# Side-chain swaps in a minibinder for a HEAT repeat protein

The target was a HEAT repeat domain-containing protein from Marinilactibacillus psychrotolerans, or possibly one domain of it.

Target sequence: MDAETKMLVQLADEEDWETRNKAFLLLIEAVNRKVDWAYEVWDKLVDDLSSSNMELRLRAGQLLSYLAISDSEQRILEIFPEIWDITYDLDYESSLDLFQSTWKIGLAGAEQKKYYFKPMKKDFKKR

Starting binder sequence: GKSIAELERELDEALERLLALQDKLYDMRENGSSPEEIAAQQKKANAAFLHDRSIARELKAAKKQ

The predicted pose of the binder on its target:
């Protein structure tokens, strides 16, 4: 990552909500195209999926969904069920925002599109 | 009220509708559908998602009993 992107990742964790939100929106814009640094932030974002902070869970799910097109190792497939589970824990407006982001996963490749439609149905029945 | 079995069937049907609408969105974008057509289809998918979530919440409440 360049210095500007590293700063945005740091600012996304800041205590001030407006600072976090501006950093998040710039990060979303940056990852709406293929990037070569997805795995520099991947493990942190996966950890955030299980945060007690609902905002962090939502934003991590959205960022990971956008990063799927940069995910050459297809790591998204193993964490997609966790991202989908978050949509159950959010208010309707936030869950819709996350749902709309998850369609980016199906754009990453044929396997991701196939997996997107199949495992979600199974996970509902286990609940 | 509805039984758990009825809610599970309704959830399956709601999810199948959602996934069909989303699959059509992928096709429309690949085929270069107009922004207006895509927005209309997205609105259908959003409504189907929220319906699916409402059934899922009802099912969770029923299982809590």

All structures and binding outcomes here were estimated by computation, and none has been measured.

## Side chains along the two binder helices

The first mutant, R57K in the binder's second helix, was predicted to leave binding essentially unchanged. Arginine had hydrogen-bonded to target Y92 and the backbone of L90, and had also packed against Y92. Lysine kept the charge but only grazed Y92, which suggested that those bonds added little. The starting sequence remained the working design, the reference for each new mutant.

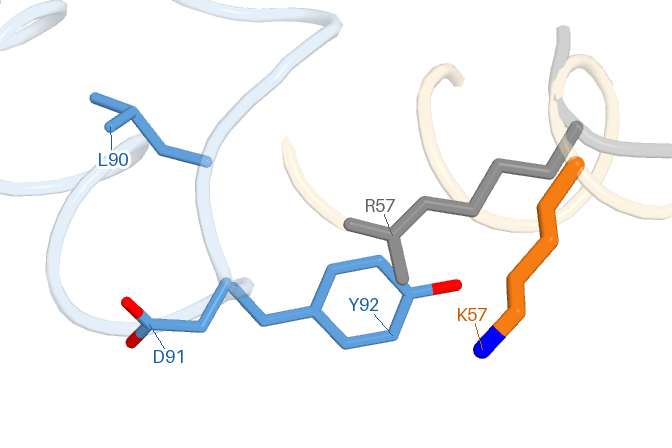
The R57K swap near target L90, D91 and Y92, with the old side chain gray, the new one orange and target residues blue. Throughout, dashed lines are the polar contacts of just the one model drawn; only those that persist from model to model count as bonds in the text.

Relative to the working design, E16D in the first helix gave an equivalent predicted binder. Glutamate had made no lasting contact, whereas the shorter aspartate formed a salt bridge with target K121, and binder R53 gained a hydrogen bond to target Y88. Exposed charge pairs compete with water, which may explain the lack of benefit.

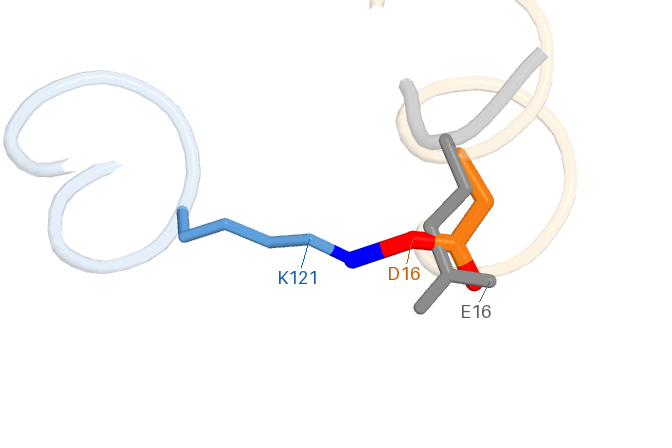
The E16D swap beside target K121.

The K63R mutant, near the binder's C terminus, came out on par in the predictions. Lysine had brushed target R127, and arginine brushed both R127 and F124. Neither made a substantial contact.

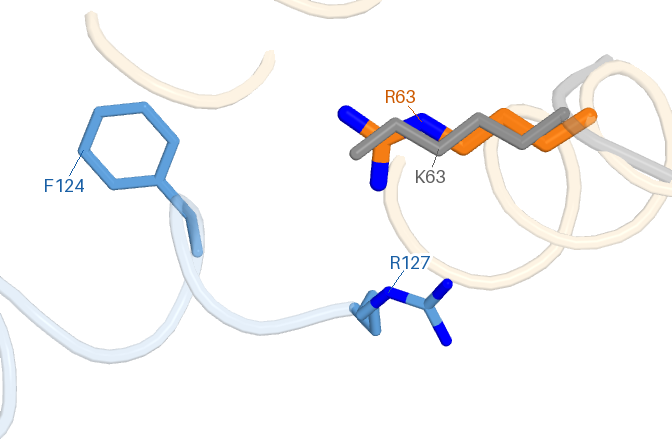
The K63R swap with target F124 and R127.

Q42L, in the second helix, moved predicted binding neither up nor down. Glutamine had lain just within reach of target Q100, while leucine packed against target W103. A nonpolar side chain suits an indole ring, but this contact brought no evident advantage.

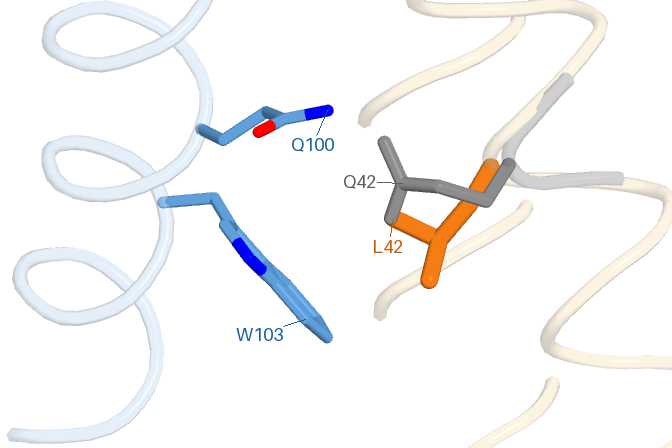
The Q42L swap with target Q100 and W103.

One turn along, N46T was computed to leave binding about where it was. Like asparagine, threonine packed on target L96 and hydrogen-bonded to Q100, so it apparently did the same job. Around target W103, binder Q22 gained a hydrogen bond and Q42 gained packing, while R29 lost contact. Binder R53 also bonded to target Y88.

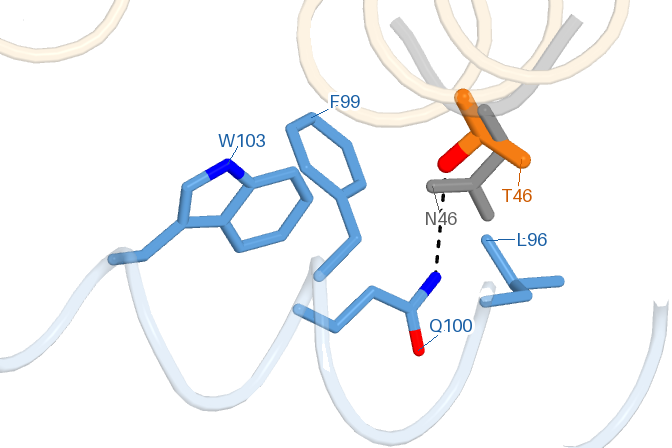
The N46T swap among target L96, F99, Q100 and W103.

A56I, in the same helix, was predicted to bind as well as the working design. Alanine had touched target Y88, and the larger isoleucine reached F124 too. Binder R53 meanwhile stopped packing against target Y92, so the gain and loss may have cancelled.

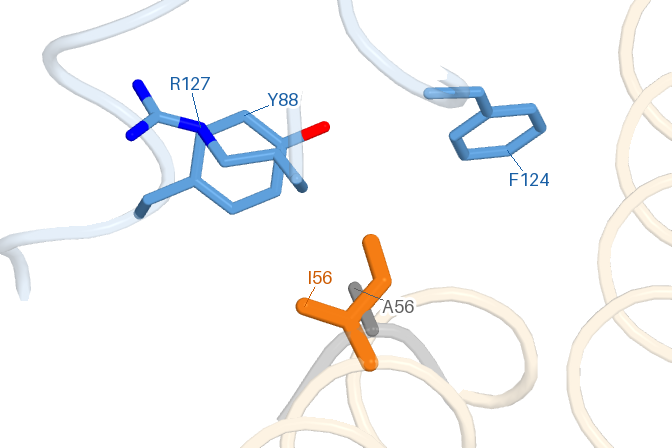
The A56I swap with target Y88, F124 and R127.

For D12E in the first helix, the modelled result was again level. Aspartate had no persistent partner, but glutamate, longer by one methylene, lay against target F124. Binder R53 again bonded to target Y88. A charged side chain is a modest partner for a phenyl ring and probably added little.

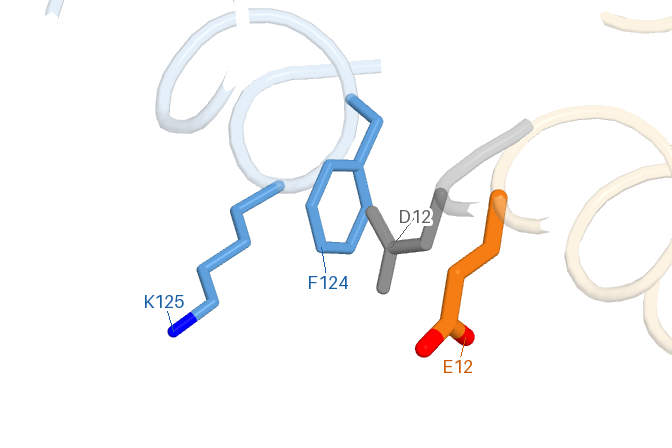
The D12E swap near target F124 and K125.

L50I, in the second helix, did not shift expected binding appreciably. Both isomers packed against target Y92, suggesting that this hydrophobic contact tolerated either branching pattern.

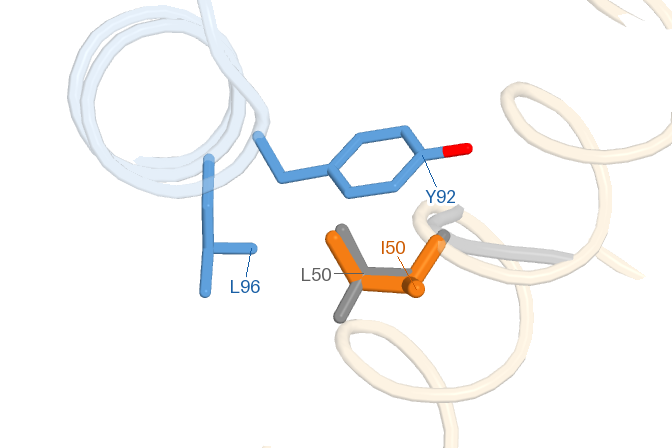
The L50I swap beside target Y92 and L96.

The charge reversal K63E was predicted to have no real effect on binding. Lysine's faint contact with target R127 disappeared, and glutamate found no stable partner despite its complementary charge. None of these mutants had replaced the working design.

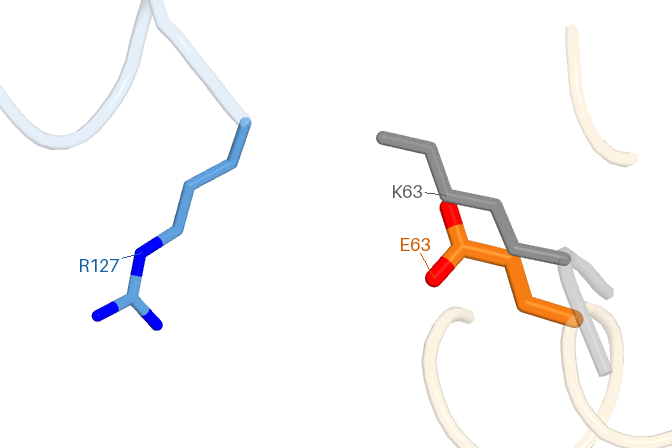
The K63E swap near target R127.

## The surface around target W103 and K113

Relative to the working design, the double mutant Y26F and N46S was predicted to be a far better binder. In the first helix, Y26 had packed among target W103, G106, L107, K113 and F117 and hydrogen-bonded to the backbones of W103 and G106. Phenylalanine gave up those bonds, kept all the packing and added target Y116. In the second helix, serine retained the hydrogen bond to target Q100 but no longer touched L96.

Elsewhere, binder Q22 bonded to target W103, binder R29 moved from target W103 to L107, and binder L11 reached target R127. Binder R53 and A56 lost packing against target T87 and Y88, respectively. A ring without a hydroxyl may have settled better into this largely nonpolar site, but the mutant could not apportion credit between its swaps. Both entered the working design.

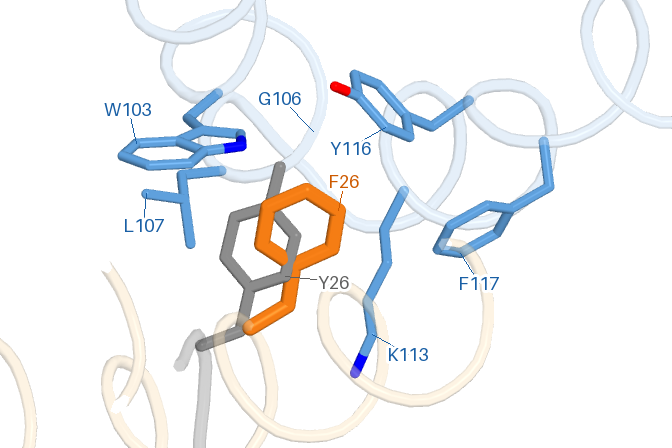
The Y26F swap among target W103, G106, L107, K113, Y116 and F117.

Next door, D27P gave a far looser predicted binder and was discarded. Aspartate had formed a salt bridge with target K113, whereas proline made no sustained contact. Proline also lacks the backbone NH that helical hydrogen bonding requires, so the penalty could have reflected strain beside binder F26 as well as the lost charge pair.

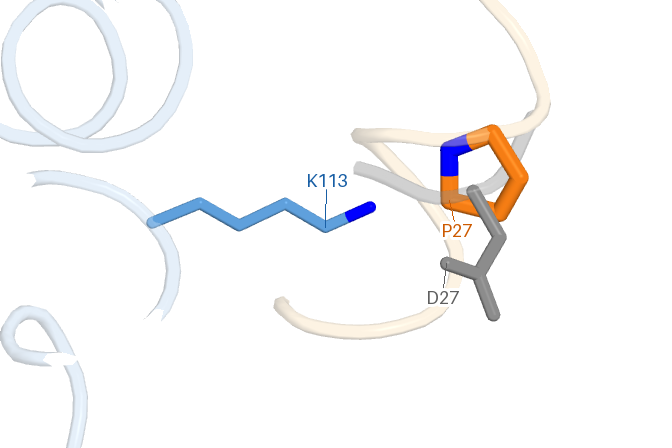
The D27P swap beside target K113.

## The target's C-terminal end

L15A, in the first helix, pushed predicted binding upward. Leucine had packed against target M120 and F124, while alanine merely skimmed R127. The contacts alone did not explain the gain. Alanine favors helices, and its small size may have let the target's end sit more comfortably. The swap joined the working design.

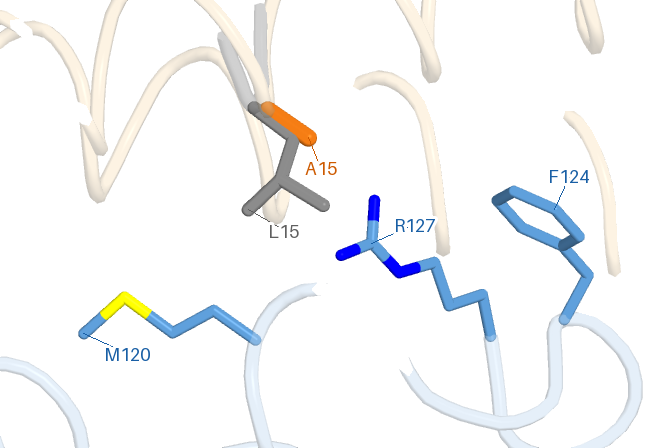
The L15A swap with target M120, F124 and R127.

## The patches around target F99 and F117

F49L, in the second helix, was predicted to weaken binding greatly. Phenylalanine had spanned target W84, T87, S95, L96 and F99, but leucine held only F99. Binder R57 also lost its bond to the backbone of target L90. Leucine was hydrophobic enough, yet evidently could not cover the same surface as a flat ring.

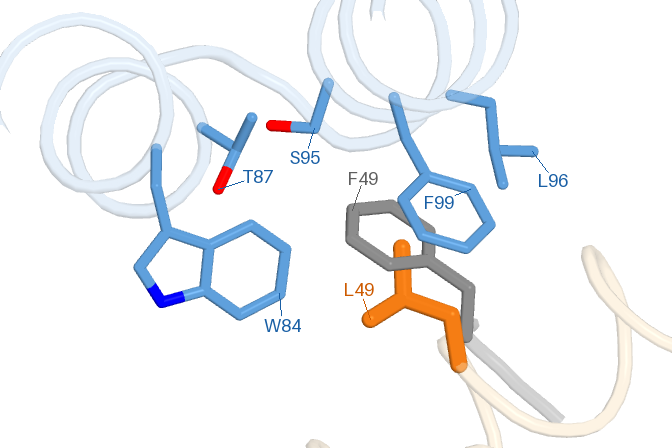
The F49L swap among target W84, T87, S95, L96 and F99.

The larger F49W also made a poorer predicted binder than the working design, though the drop was less severe. Tryptophan retained target S95, L96 and F99 but missed W84 and T87. Binder A45 gained packing on target W103, while binder Q22 lost target Y116 and binder R57 lost its bond to target L90. The site seemed to select for shape as well as aromatic character, and F49 stayed.

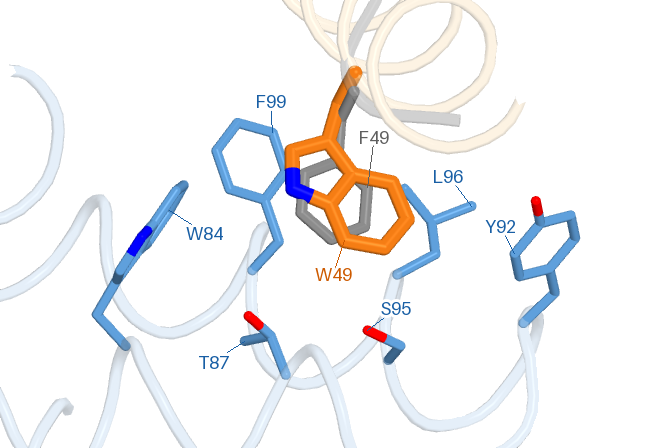
The F49W swap among target W84, T87, Y92, S95, L96 and F99.

Back in the first helix, F26L was modelled as a looser binder and was not kept. Leucine preserved most of phenylalanine's partners but did not reach target K113. Binder Q22 lost its contacts with target W103 and M120, and binder L11 lost target R127. New packing by binder D12, D23 and R29, against target K122, F117 and W103 respectively, did not compensate. The smaller side chain probably filled the site less completely.

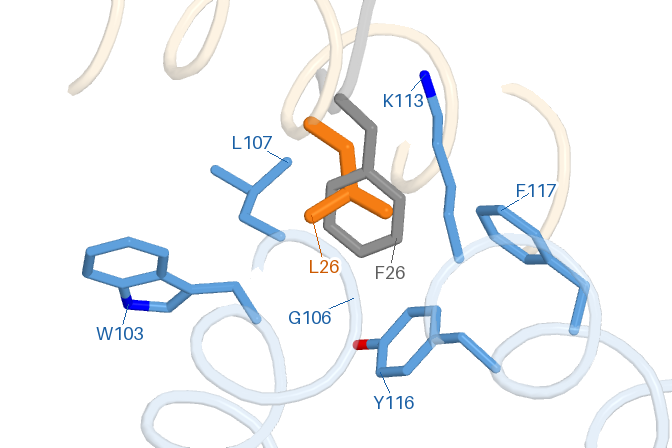
The F26L swap among target W103, G106, L107, K113, Y116 and F117.

Together, A15Y and L19D in the same helix drove expected binding downward. Where alanine had scarcely met the target, tyrosine packed on F117 and K121 and hydrogen-bonded to the F117 backbone. Binder L19 had covered target F117, M120 and K121, whereas aspartate kept only F117 and formed a salt bridge with K118. Binder L11 and Q22 lost target R127 and M120, respectively, while binder A56 regained target Y88. Either renewed bulk at position 15 or a charge on a hydrophobic patch could have been responsible, and neither swap was retained.

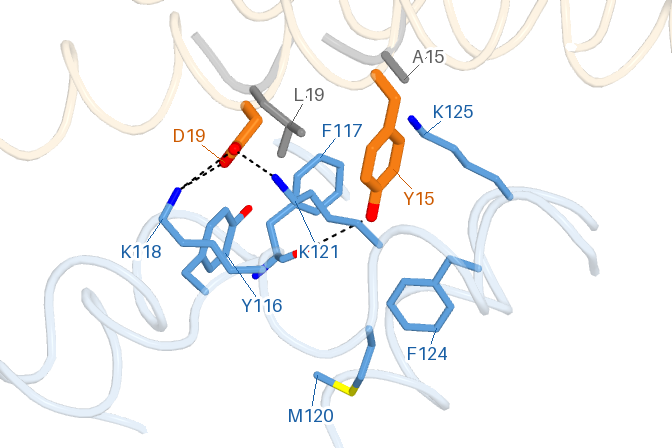
The A15Y and L19D swaps with target Y116, F117, K118, M120, K121, F124 and K125.

The reversion F26Y was predicted to weaken binding sharply. Tyrosine packed against the same target residues as phenylalanine and added a hydrogen bond to the W103 backbone, while binder Q22 lost its own bond to W103. Burying the hydroxyl may have cost more in lost hydration or fit than its bond repaid. Because S46 was still present, this mutant isolated position 26 and suggested that Y26F had supplied much of the earlier gain. Phenylalanine stayed.

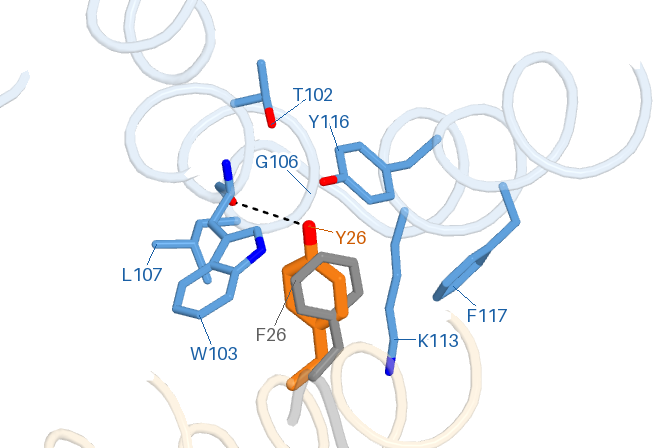
The F26Y swap among target T102, W103, G106, L107, K113, Y116 and F117.

Relative to the working design, Q22T, one turn from F26, made a better predicted binder. Glutamine had packed against target F99, Y116, F117 and M120 and hydrogen-bonded to W103 and Y116. Threonine kept only the packing on Y116 and F117, while binder L18 gained target M120 and binder D23 gained target F117. A compact side chain may have suited these aromatic surroundings better than a long amide, letting its neighbors close in. The swap was carried forward.

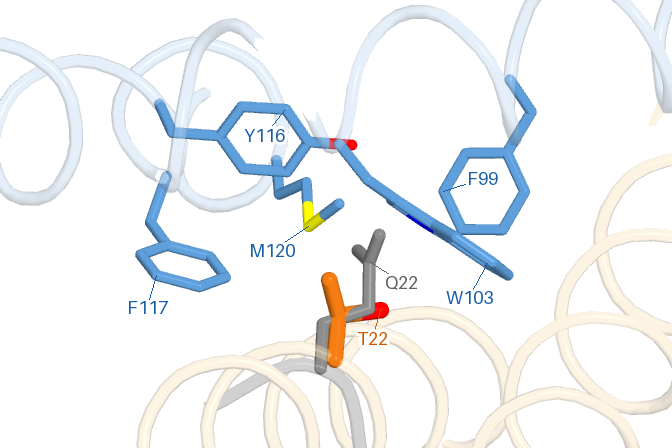
The Q22T swap among target F99, W103, Y116, F117 and M120.

In the second helix, F49V gave a much looser predicted binder and was dropped. Valine touched target L96 and F99 but lost phenylalanine's contacts with W84, T87 and S95. Binder A45 picked up target W103, and binder D52 and R53 hydrogen-bonded to target Y88 and S95, respectively, without making up the deficit. Every replacement for F49 had lost W84 and T87, suggesting that reaching them mattered.

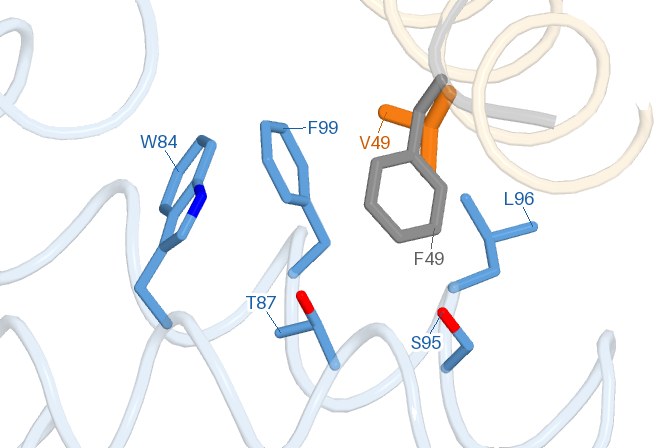
The F49V swap among target W84, T87, S95, L96 and F99.

## The complete interface

The best design combined L15A, Q22T, Y26F and N46S. It was predicted to bind far better than the starting binder, and its interface was modelled with confidence.

Final binder sequence: GKSIAELERELDEAAERLLALTDKLFDMRENGSSPEEIAAQQKKASAAFLHDRSIARELKAAKKQ

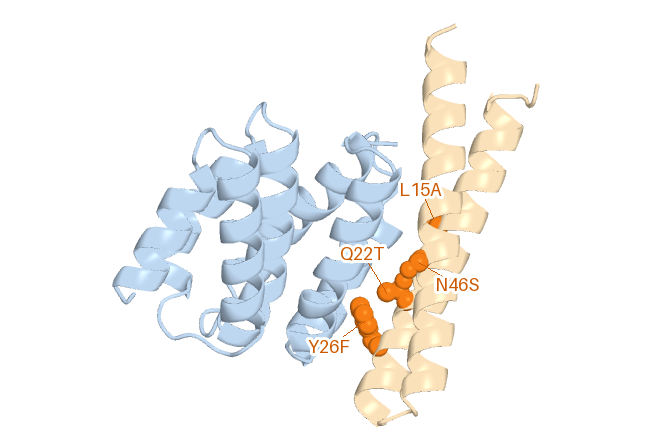
The final complex, with the target pale blue, the binder pale orange and side chains that differ from the start as orange spheres.

The predictions favored a binder anchored by a phenylalanine on each helix. Binder F26 filled the site formed by target W103, G106, L107, K113, Y116 and F117, where leucine did worse and tyrosine much worse. Binder F49 spanned target W84, T87, S95, L96 and F99, and neither smaller aliphatic side chains nor tryptophan matched it.

Near these anchors, the predictions favored compact residues, with alanine at binder position 15 and threonine at 22. Binder L18 and L19 supplied hydrophobic packing around target M120. A small polar residue at binder position 46 maintained the hydrogen bond to target Q100, although serine's own benefit was never isolated. Binder D27 paired with target K113, and binder R53 bonded to target T87. The swaps tried at binder positions 12, 16, 42, 50, 56, 57 and 63 made little predicted difference.

The changes to avoid, by these predictions, were replacing either phenylalanine, putting proline at position 27, and combining a bulky residue at 15 with an acidic one at 19. Close nonpolar fit appeared to count for more on this target than additional hydrogen bonds or salt bridges.